# Reading a nanobody interface, one replacement at a time

One phenylalanine gives this site its character. It sits on a target loop in a run of leucine, glycine, valine, proline and tyrosine, so a binder arriving here meets a largely greasy surface. Nearby, a strand offers backbone hydrogen-bonding positions, and a few arginines add positive charge. The question throughout is which side chains suit that mixture.

The target is a TonB family protein from Sphingomonas, and the sequence shown may be only one domain of it.

Target sequence: MIAAFVTLLAAMQAQPASIATPPEIDSRPGRPLGVFPYPAEALRRRQEGTTVLSLHVSAKGRVTSCAVSQSSGADSLDQASCTFARTLRYRPARDASGNAVPAPTSFPMHWRLPPG

The binder is a nanobody, a single antibody domain that usually makes contact through three loops, CDR1 to CDR3.

Starting binder sequence: QVQLVESGGGLVQAGGSLRLSCAASGFTFSNAAFWWYRQAPGKEREWVAAISGENGETWYADSVKGRFTISRDNAKNTVYLQMNSLKPEDTAVYYCNVLPLTGLGESNFYWGQGTQVTVSA

Predicted structure:
Amino acid sequence: MIAAFVTLLAAMQAQPASIATPPEIDSRPGRPLGVFPYPAEALRRRQEGTTVLSLHVSAKGRVTSCAVSQSSGADSLDQASCTFARTLRYRPARDASGNAVPAPTSFPMHWRLPPG
Amino acid sequence: QVQLVESGGGLVQAGGSLRLSCAASGFTFSNAAFWWYRQAPGKEREWVAAISGENGETWYADSVKGRFTISRDNAKNTVYLQMNSLKPEDTAVYYCNVLPLTGLGESNFYWGQGTQVTVSA
Repeated sequence: MIAAFVTLLAAMQAQPASIATPPEIDSRPGRPLGVFPYPAEALRRRQEGTTVLSLHVSAKGRVTSCAVSQSSGADSLDQASCTFARTLRYRPARDASGNAVPAPTSFPMHWRLPPG
Repeated sequence: QVQLVESGGGLVQAGGSLRLSCAASGFTFSNAAFWWYRQAPGKEREWVAAISGENGETWYADSVKGRFTISRDNAKNTVYLQMNSLKPEDTAVYYCNVLPLTGLGESNFYWGQGTQVTVSA
């Protein structure tokens, strides 16, 4: 009599890591970009405001995704905000054991027109 | 509160030189990156030069490379733009711009009021 094998595939759901230390911007890699920062269309249209970004930061401190959680009211400013945020470097989040873990973070980008 | 004050603009003949200054206050100067922008009459504002806060690395627009030098003096909280071999097409209002990075994970753009540079033929 060959015994029947019952295989139960359990849901492979890793519990989210507990974040003890949030990601922090690493000022060392914050070097400027060549063609940046105020979009020319926004300057011409005199658009300003705040874009709030929802970012995901990897365990290596890199921005892996960018979404606009609150629009500035101008698509060009919102798009430029994500372009800028992808150049940021972070010290990664850490769990209670001190291991680097991926984590979300918020990044407000305040667009103000030149004084005039 | 963040303030940027540009100075050193003026009238100069083609081939001449000027040194612009950007005096900064209200934030930690030594770790902030700075940009110079310019805007000619009837033209869009354009980037000219940048300097990082950490290692003082510099970048230039192609139109000014080899003629302009950006620098910083952390003791005086001042950024400079040395402009040599000036051409009439360098005529513009020059603006200093800073994006201080805070420990709270946000950024604000701050601009100075600008300084006029006029290069006569």

Both chains are numbered sequentially from their first residue, not by an antibody scheme. Every structure and verdict here is a structure prediction model's opinion of the interface, not a laboratory measurement. Each candidate is compared with the baseline, meaning the best design so far.

## I51V/L101P

What would you expect if I51V/L101P were applied to the binder and then tested against the target? Expect weaker binding, by the model's prediction; the baseline stays as it is. I51 is in CDR2 and L101 in CDR3. The starting design has no reliably predicted placement on the target, and neither does this candidate. With no trustworthy contacts before or after, the structures can't explain the result or divide the blame.

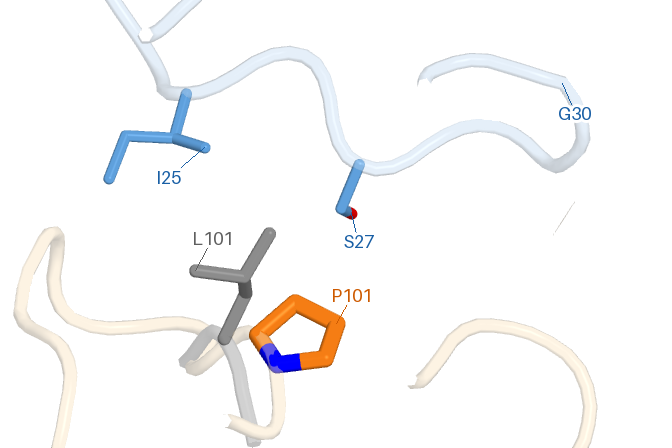
Close-up of I51V/L101P at position 101, with target residues I25, S27 and G30; the old side chain is gray, the new one orange and the target's residues blue. Each close-up shows one of several predicted models, with close polar atoms joined by dashes; the discussion ignores those that don't recur across predictions.

## W35V

What's the verdict on W35V, in CDR1? Favourable: predicted binding improves, and V35 joins the baseline. W35 had no dependable contacts, because the starting pose was itself unreliable. The new V35 only grazes the target's own V35, so its direct contact is slim. The gain may come from size: valine takes up far less room than tryptophan, which could let the neighbouring loops settle closer.

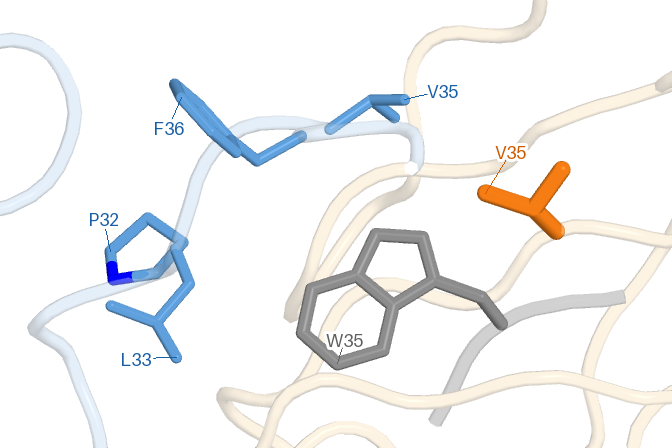
Close-up of W35V with target residues P32, L33, V35 and F36.

## A50E

Is the A50E variant a stronger binder? No, it's predicted to be a much weaker one, and A50 stays. In the baseline this CDR2 alanine rests against the target's V35. With glutamate there, the model no longer settles on a reliable pose. A likely reason is polarity: a negatively charged side chain is a poor partner for a greasy valine.

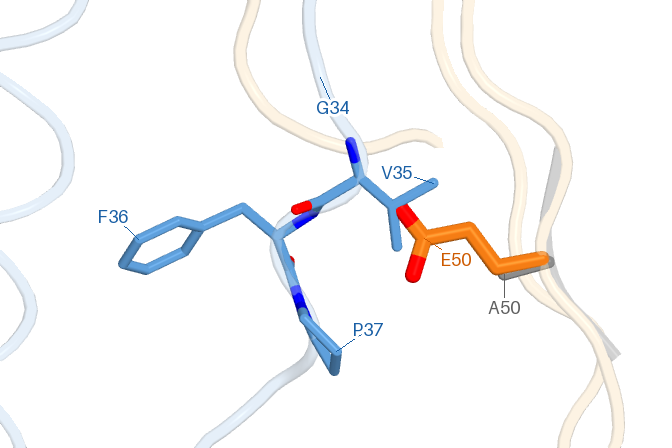
Close-up of A50E, the variant laid onto the earlier design's pose, with target residues G34, V35, F36 and P37.

## S107L

Assess whether the S107L variant is likely to gain or lose affinity for the target. It is likely to lose affinity, the model predicts, so S107 remains. This CDR3 serine lies against the target's F107, while its backbone hydrogen-bonds with the backbone of P108 and H110. Leucine reaches more greasy surface, touching F84, F107 and M109, but the backbone bond with P108 disappears. The extra bulk probably costs more in backbone pairing than it earns in contact.

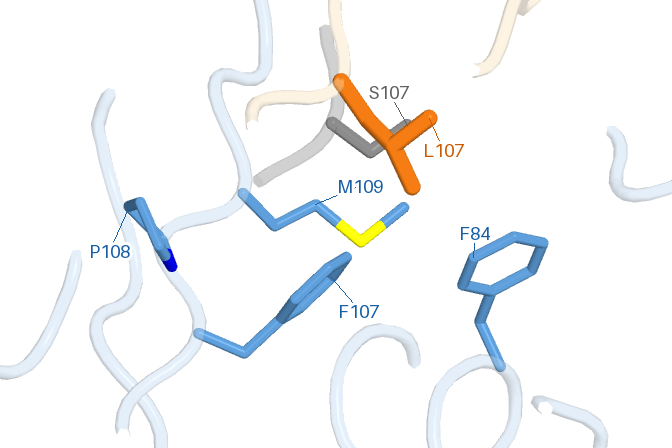
Close-up of S107L with target residues F84, F107, P108 and M109.

## G105Y

What would you expect if G105Y were applied to the binder? Expect much weaker binding, as modelled; the baseline keeps its glycine. G105, in CDR3, makes only light contact with I25, S106, F107 and P108 of the target. The tyrosine version has no reliable pose. Glycine has no side chain beyond a hydrogen, so a large ring probably has too little room this close to the target.

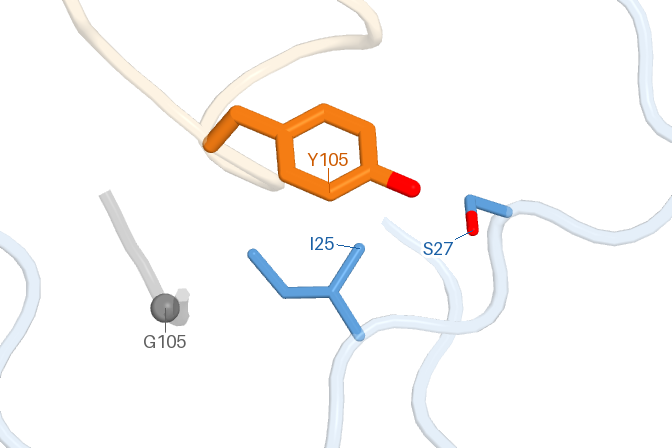
Close-up of G105Y, the variant laid onto the earlier design's pose, with target residues I25 and S27.

## L101E/S107R

What's the verdict on L101E/S107R, two replacements in CDR3? Unfavourable, with predicted binding much weaker; neither is kept. In the baseline, L101 nestles against the target's I25, L33 and L88, and S107 touches F107 while its backbone pairs with P108 and H110. All of that is lost along with a dependable pose. Putting charge in greasy surroundings is the probable problem, but the pair was tried together, so the blame can't be split.

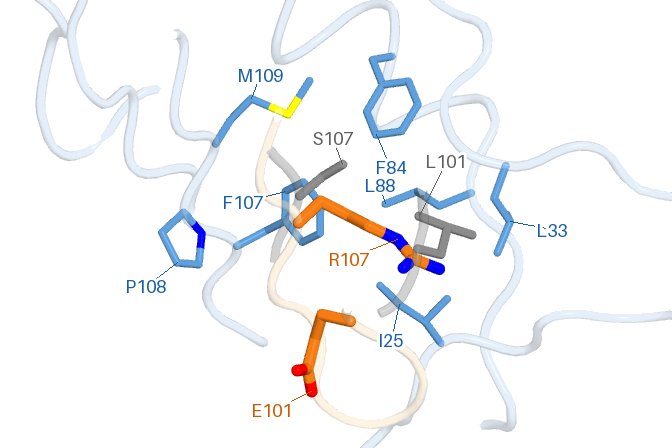
Close-up of L101E/S107R with target residues I25, L33, F84, L88, F107, P108 and M109.

## N31R

Is the N31R variant a stronger binder? No, the prediction is for much weaker binding, and N31 stays. This CDR1 asparagine uses its side chain to hydrogen-bond to the backbone of the target's S27, and its own backbone bonds with that of L33. The arginine version has no reliable pose. Arginine is larger and positively charged, and the target has arginines of its own nearby, R28 and R31, so crowding or repulsion may be at work.

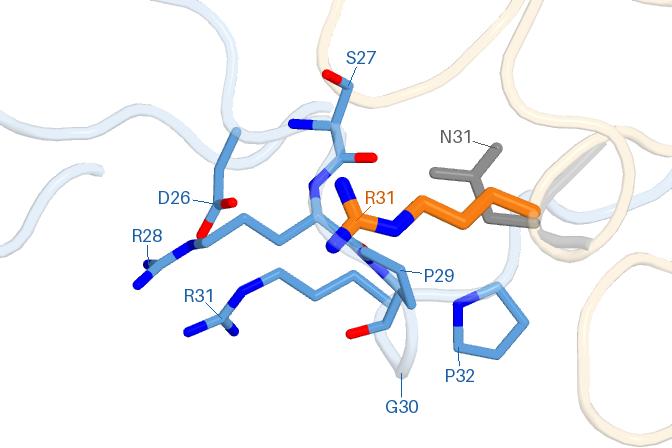
Close-up of N31R, the variant laid onto the earlier design's pose, with target residues D26, S27, R28, P29, G30, R31 and P32.

## G53A/N108S

Assess whether the G53A/N108S variant is likely to gain or lose affinity. It is likely to gain affinity, according to the model, and both replacements enter the baseline. In CDR2, G53 had a backbone hydrogen bond with the target's L33; A53 instead rests against P32. In CDR3, S108 does what N108 did, lying against H110 and hydrogen-bonding to R112. Elsewhere, N31 picks up hydrogen bonds to the backbone of G30 and R31. Alanine's small greasy methyl group may suit P32, but the two replacements share the credit.

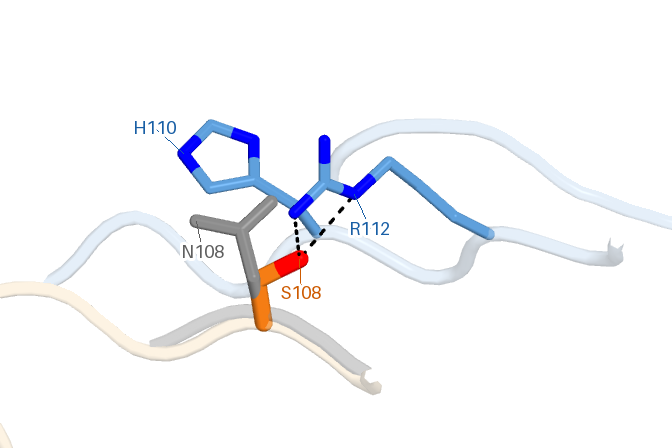
Close-up of G53A/N108S at position 108, with target residues H110 and R112.

## G103H

What would you expect if G103H were applied to the binder? Expect roughly unchanged binding, by prediction; the baseline keeps G103. This CDR3 glycine just grazes the target's S27, and the histidine has no lasting contact at all. The hydrogen bond between S108 and the target's R112 also goes. Since the prediction holds steady regardless, neither contact seems to carry much weight.

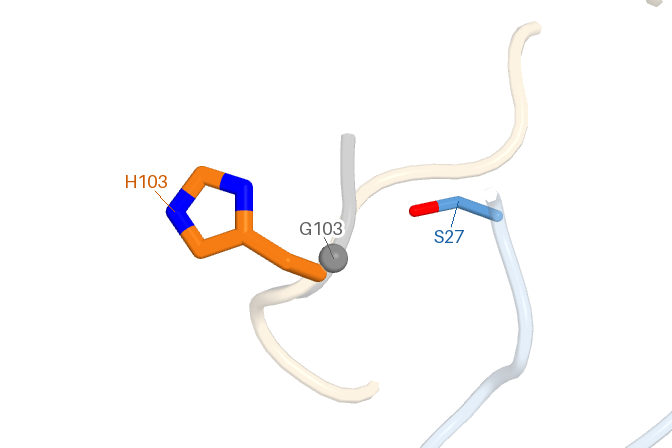
Close-up of G103H with target residue S27.

## V35F

What's the verdict on V35F? Neutral: predicted binding is about unchanged, and the binder's V35 stays. Phenylalanine touches more of the target, reaching V35, F36 and P37. In exchange, A50 loses its contact with the target's V35, L99 with F36, and L101 with F84. The larger ring probably gains locally about what it costs its neighbours.

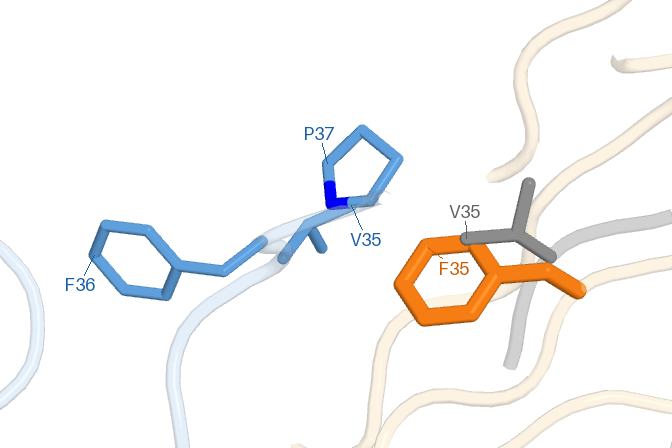
Close-up of V35F with target residues V35, F36 and P37.

## E54G/S107A

Is the E54G/S107A variant a stronger binder? Yes, it's predicted to be stronger, and both replacements are carried forward. In CDR2, E54 lay against the target's P32, while G54 hardly reaches it. In CDR3, A107 touches both F84 and F107 and keeps the backbone hydrogen bonds with P108 and H110. N31 loses its side-chain bonds to the backbone of R28, G30 and R31, so those look dispensable. A small greasy side chain probably suits position 107, though E54G may have contributed too.

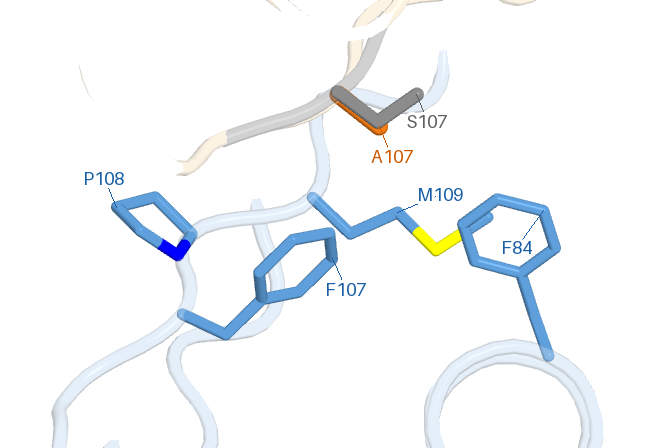
Close-up of E54G/S107A at position 107, with target residues F84, F107, P108 and M109.

## A50P

Assess whether the A50P variant is likely to gain or lose affinity. Likely neither; the model expects affinity to hold, and A50 is retained. Proline rests against the target's V35 just as alanine does. Both are compact and uncharged, which is probably why the swap matters so little.

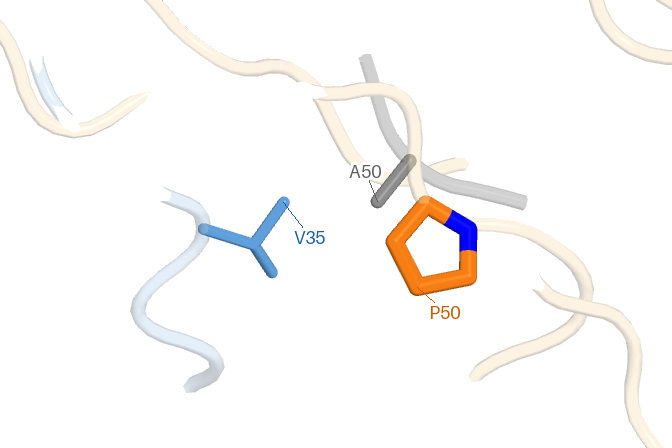
Close-up of A50P with target residue V35.

## V35W

What would you expect if V35W were applied to the binder, returning the starting residue to a much-changed baseline? Expect weaker binding, the model says, so V35 stays. Tryptophan does find surface, lying against the target's F36 and P37. But A33 loses its contact with the target's V35, and L99 loses F36. As with phenylalanine, neighbours give way, and here the larger side chain probably costs more than it brings.

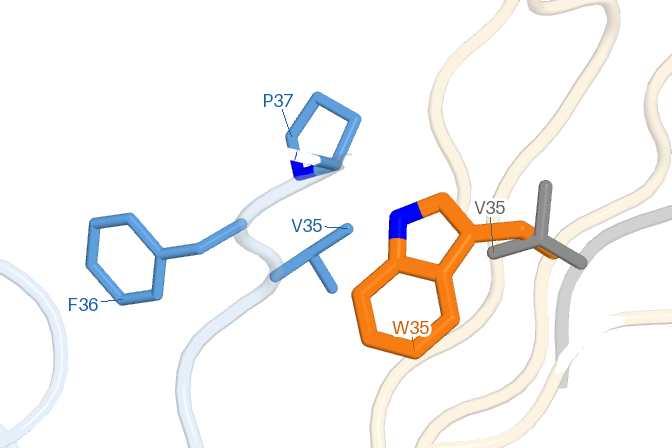
Close-up of V35W with target residues V35, F36 and P37.

## T102R/L104S

What's the verdict on T102R/L104S, both in CDR3? Favourable: predicted binding improves, and both join the baseline. The contacts don't show why. T102 had no lasting contact and R102 merely skims the target's I25, while position 104 is out of contact before and after. Two contacts even vanish: S108's hydrogen bond to the target's R112, and the binder W111's contact with L113.

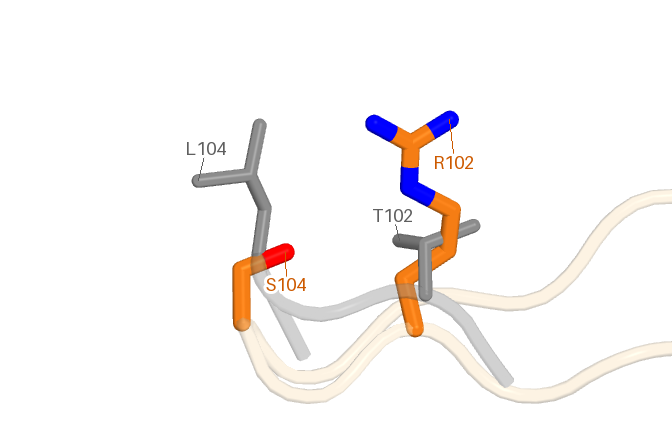
Close-up of T102R/L104S; no target residue is close enough to be drawn.

## L101P/S108Y

Is the L101P/S108Y variant a stronger binder? No, it's predicted to be far weaker, and the baseline is unchanged. L101 had been lying against the target's L33, F84, L88 and F107; P101 has no lasting contact. Y108 still meets H110, as S108 did. The whole pose shifts, and the salt bridge between the binder's E44 and the target's R44 is among the losses. Losing leucine's greasy contacts is a plausible cause, but tyrosine's bulk can't be ruled out.

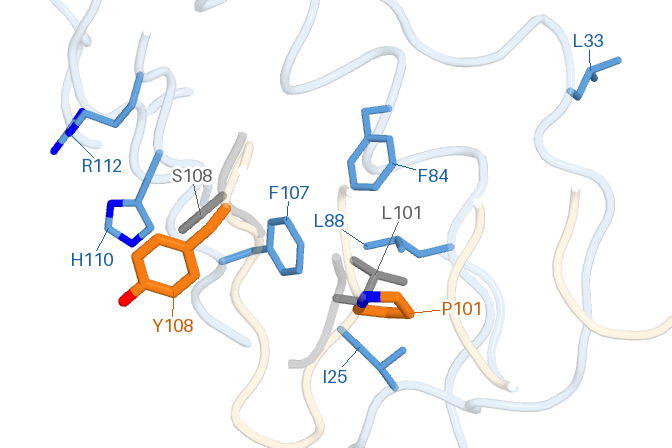
Close-up of L101P/S108Y with target residues I25, L33, F84, L88, F107, H110 and R112.

## A33P/S108A

Assess whether the A33P/S108A variant is likely to gain or lose affinity. Likely neither; predicted affinity roughly holds, and neither replacement is kept. In CDR1, A33 touches the target's V35, and P33 adds L33 and G34. A108 keeps the contact with H110. R102 now sits near the target's R112, and that meeting of like charges may offset the added contact.

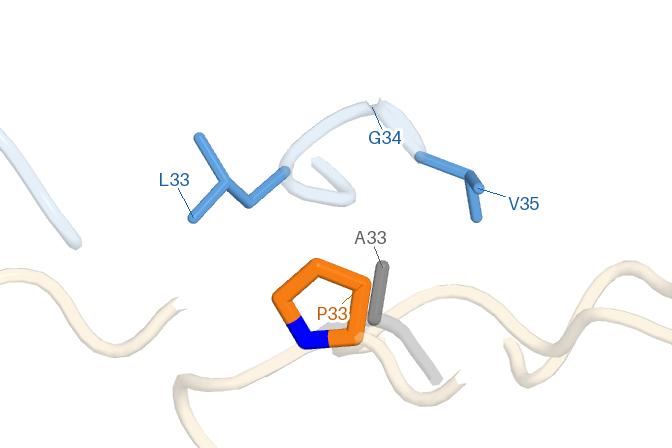
Close-up of A33P/S108A at position 33, with target residues L33, G34 and V35.

## P100V

What would you expect if P100V were applied to the binder? Expect stronger binding, probably, on the model's view, and V100 enters the baseline. Neither residue has lasting contact with the target, so any effect must be indirect. Elsewhere, A53 gains a backbone hydrogen bond with the target's L33, and the binder's W111 regains L113. Valine is less rigid than proline, which may let CDR3 settle better.

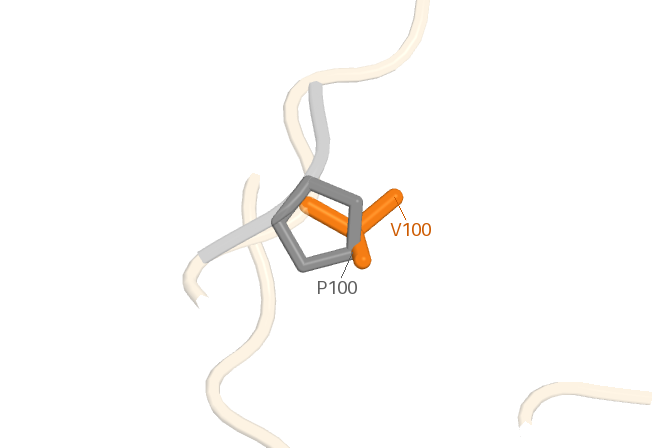
Close-up of P100V; no target residue is close enough to be drawn.

## F109V

What's the verdict on F109V, in CDR3? Neutral: predicted binding is about unchanged, and F109 stays. Phenylalanine touches the target's P37, Y38 and W111, and its backbone bonds with that of H110. Valine gives up P37 but keeps the rest, while E106 loses its contact with H110. A smaller greasy side chain apparently does nearly the same job.

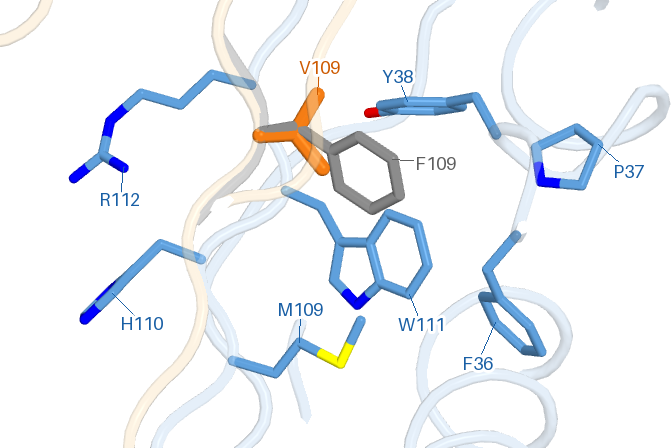
Close-up of F109V with target residues F36, P37, Y38, M109, H110, W111 and R112.

## The best design

The best design is the baseline that includes P100V. It carries W35V, G53A, E54G, P100V, T102R, L104S, S107A and N108S, and is predicted to bind far better than the start, with a confident pose.

Final binder sequence: QVQLVESGGGLVQAGGSLRLSCAASGFTFSNAAFVWYRQAPGKEREWVAAISAGNGETWYADSVKGRFTISRDNAKNTVYLQMNSLKPEDTAVYYCNVLVLRGSGEASFYWGQGTQVTVSA

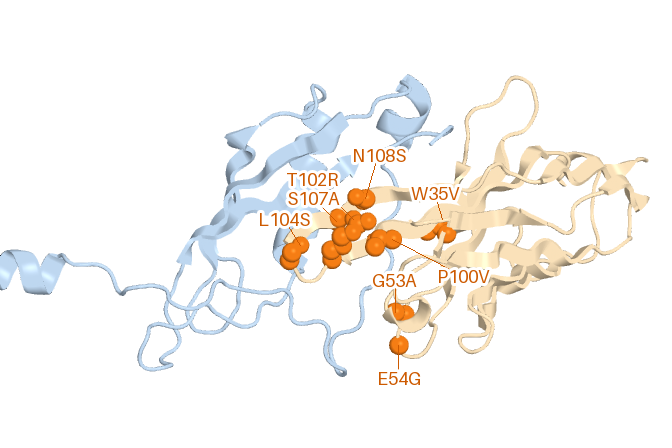
The whole final complex, with the target pale blue, the binder pale orange and the side chains that differ from the start shown as orange spheres.

## What this target wants from a binder

The predictions favor a greasy CDR3 core. L101 sits among the target's I25, L33, L88 and F107, and every candidate that replaced it fared worse, though always alongside a second replacement. L99 adds contact with F36, F84 and M109. At 109 a greasy side chain is useful, but phenylalanine and valine are predicted to do about equally well.

Beside that core, the backbone matters. Position 107 pairs with the target's P108 and H110, and it favors a small side chain: leucine alone was unfavourable, while alanine came with a gain it shares with E54G. G105 is best left as glycine. Position 108 accepts serine or alanine against H110; tyrosine there is doubtful, having been tried only with L101P.

Around the target's V35, compact and uncharged side chains do best. Alanine and proline look equivalent at 50, and glutamate is strongly disfavored. At 35, valine is a good choice, phenylalanine is tolerated and tryptophan is too much.

Avoid arginine at 31, even though the asparagine's own side-chain bonds seem dispensable. Finally, leave room for surprises: positions 100, 102 and 104 barely meet the target, yet replacements there accompany predicted gains that contacts alone don't fully explain.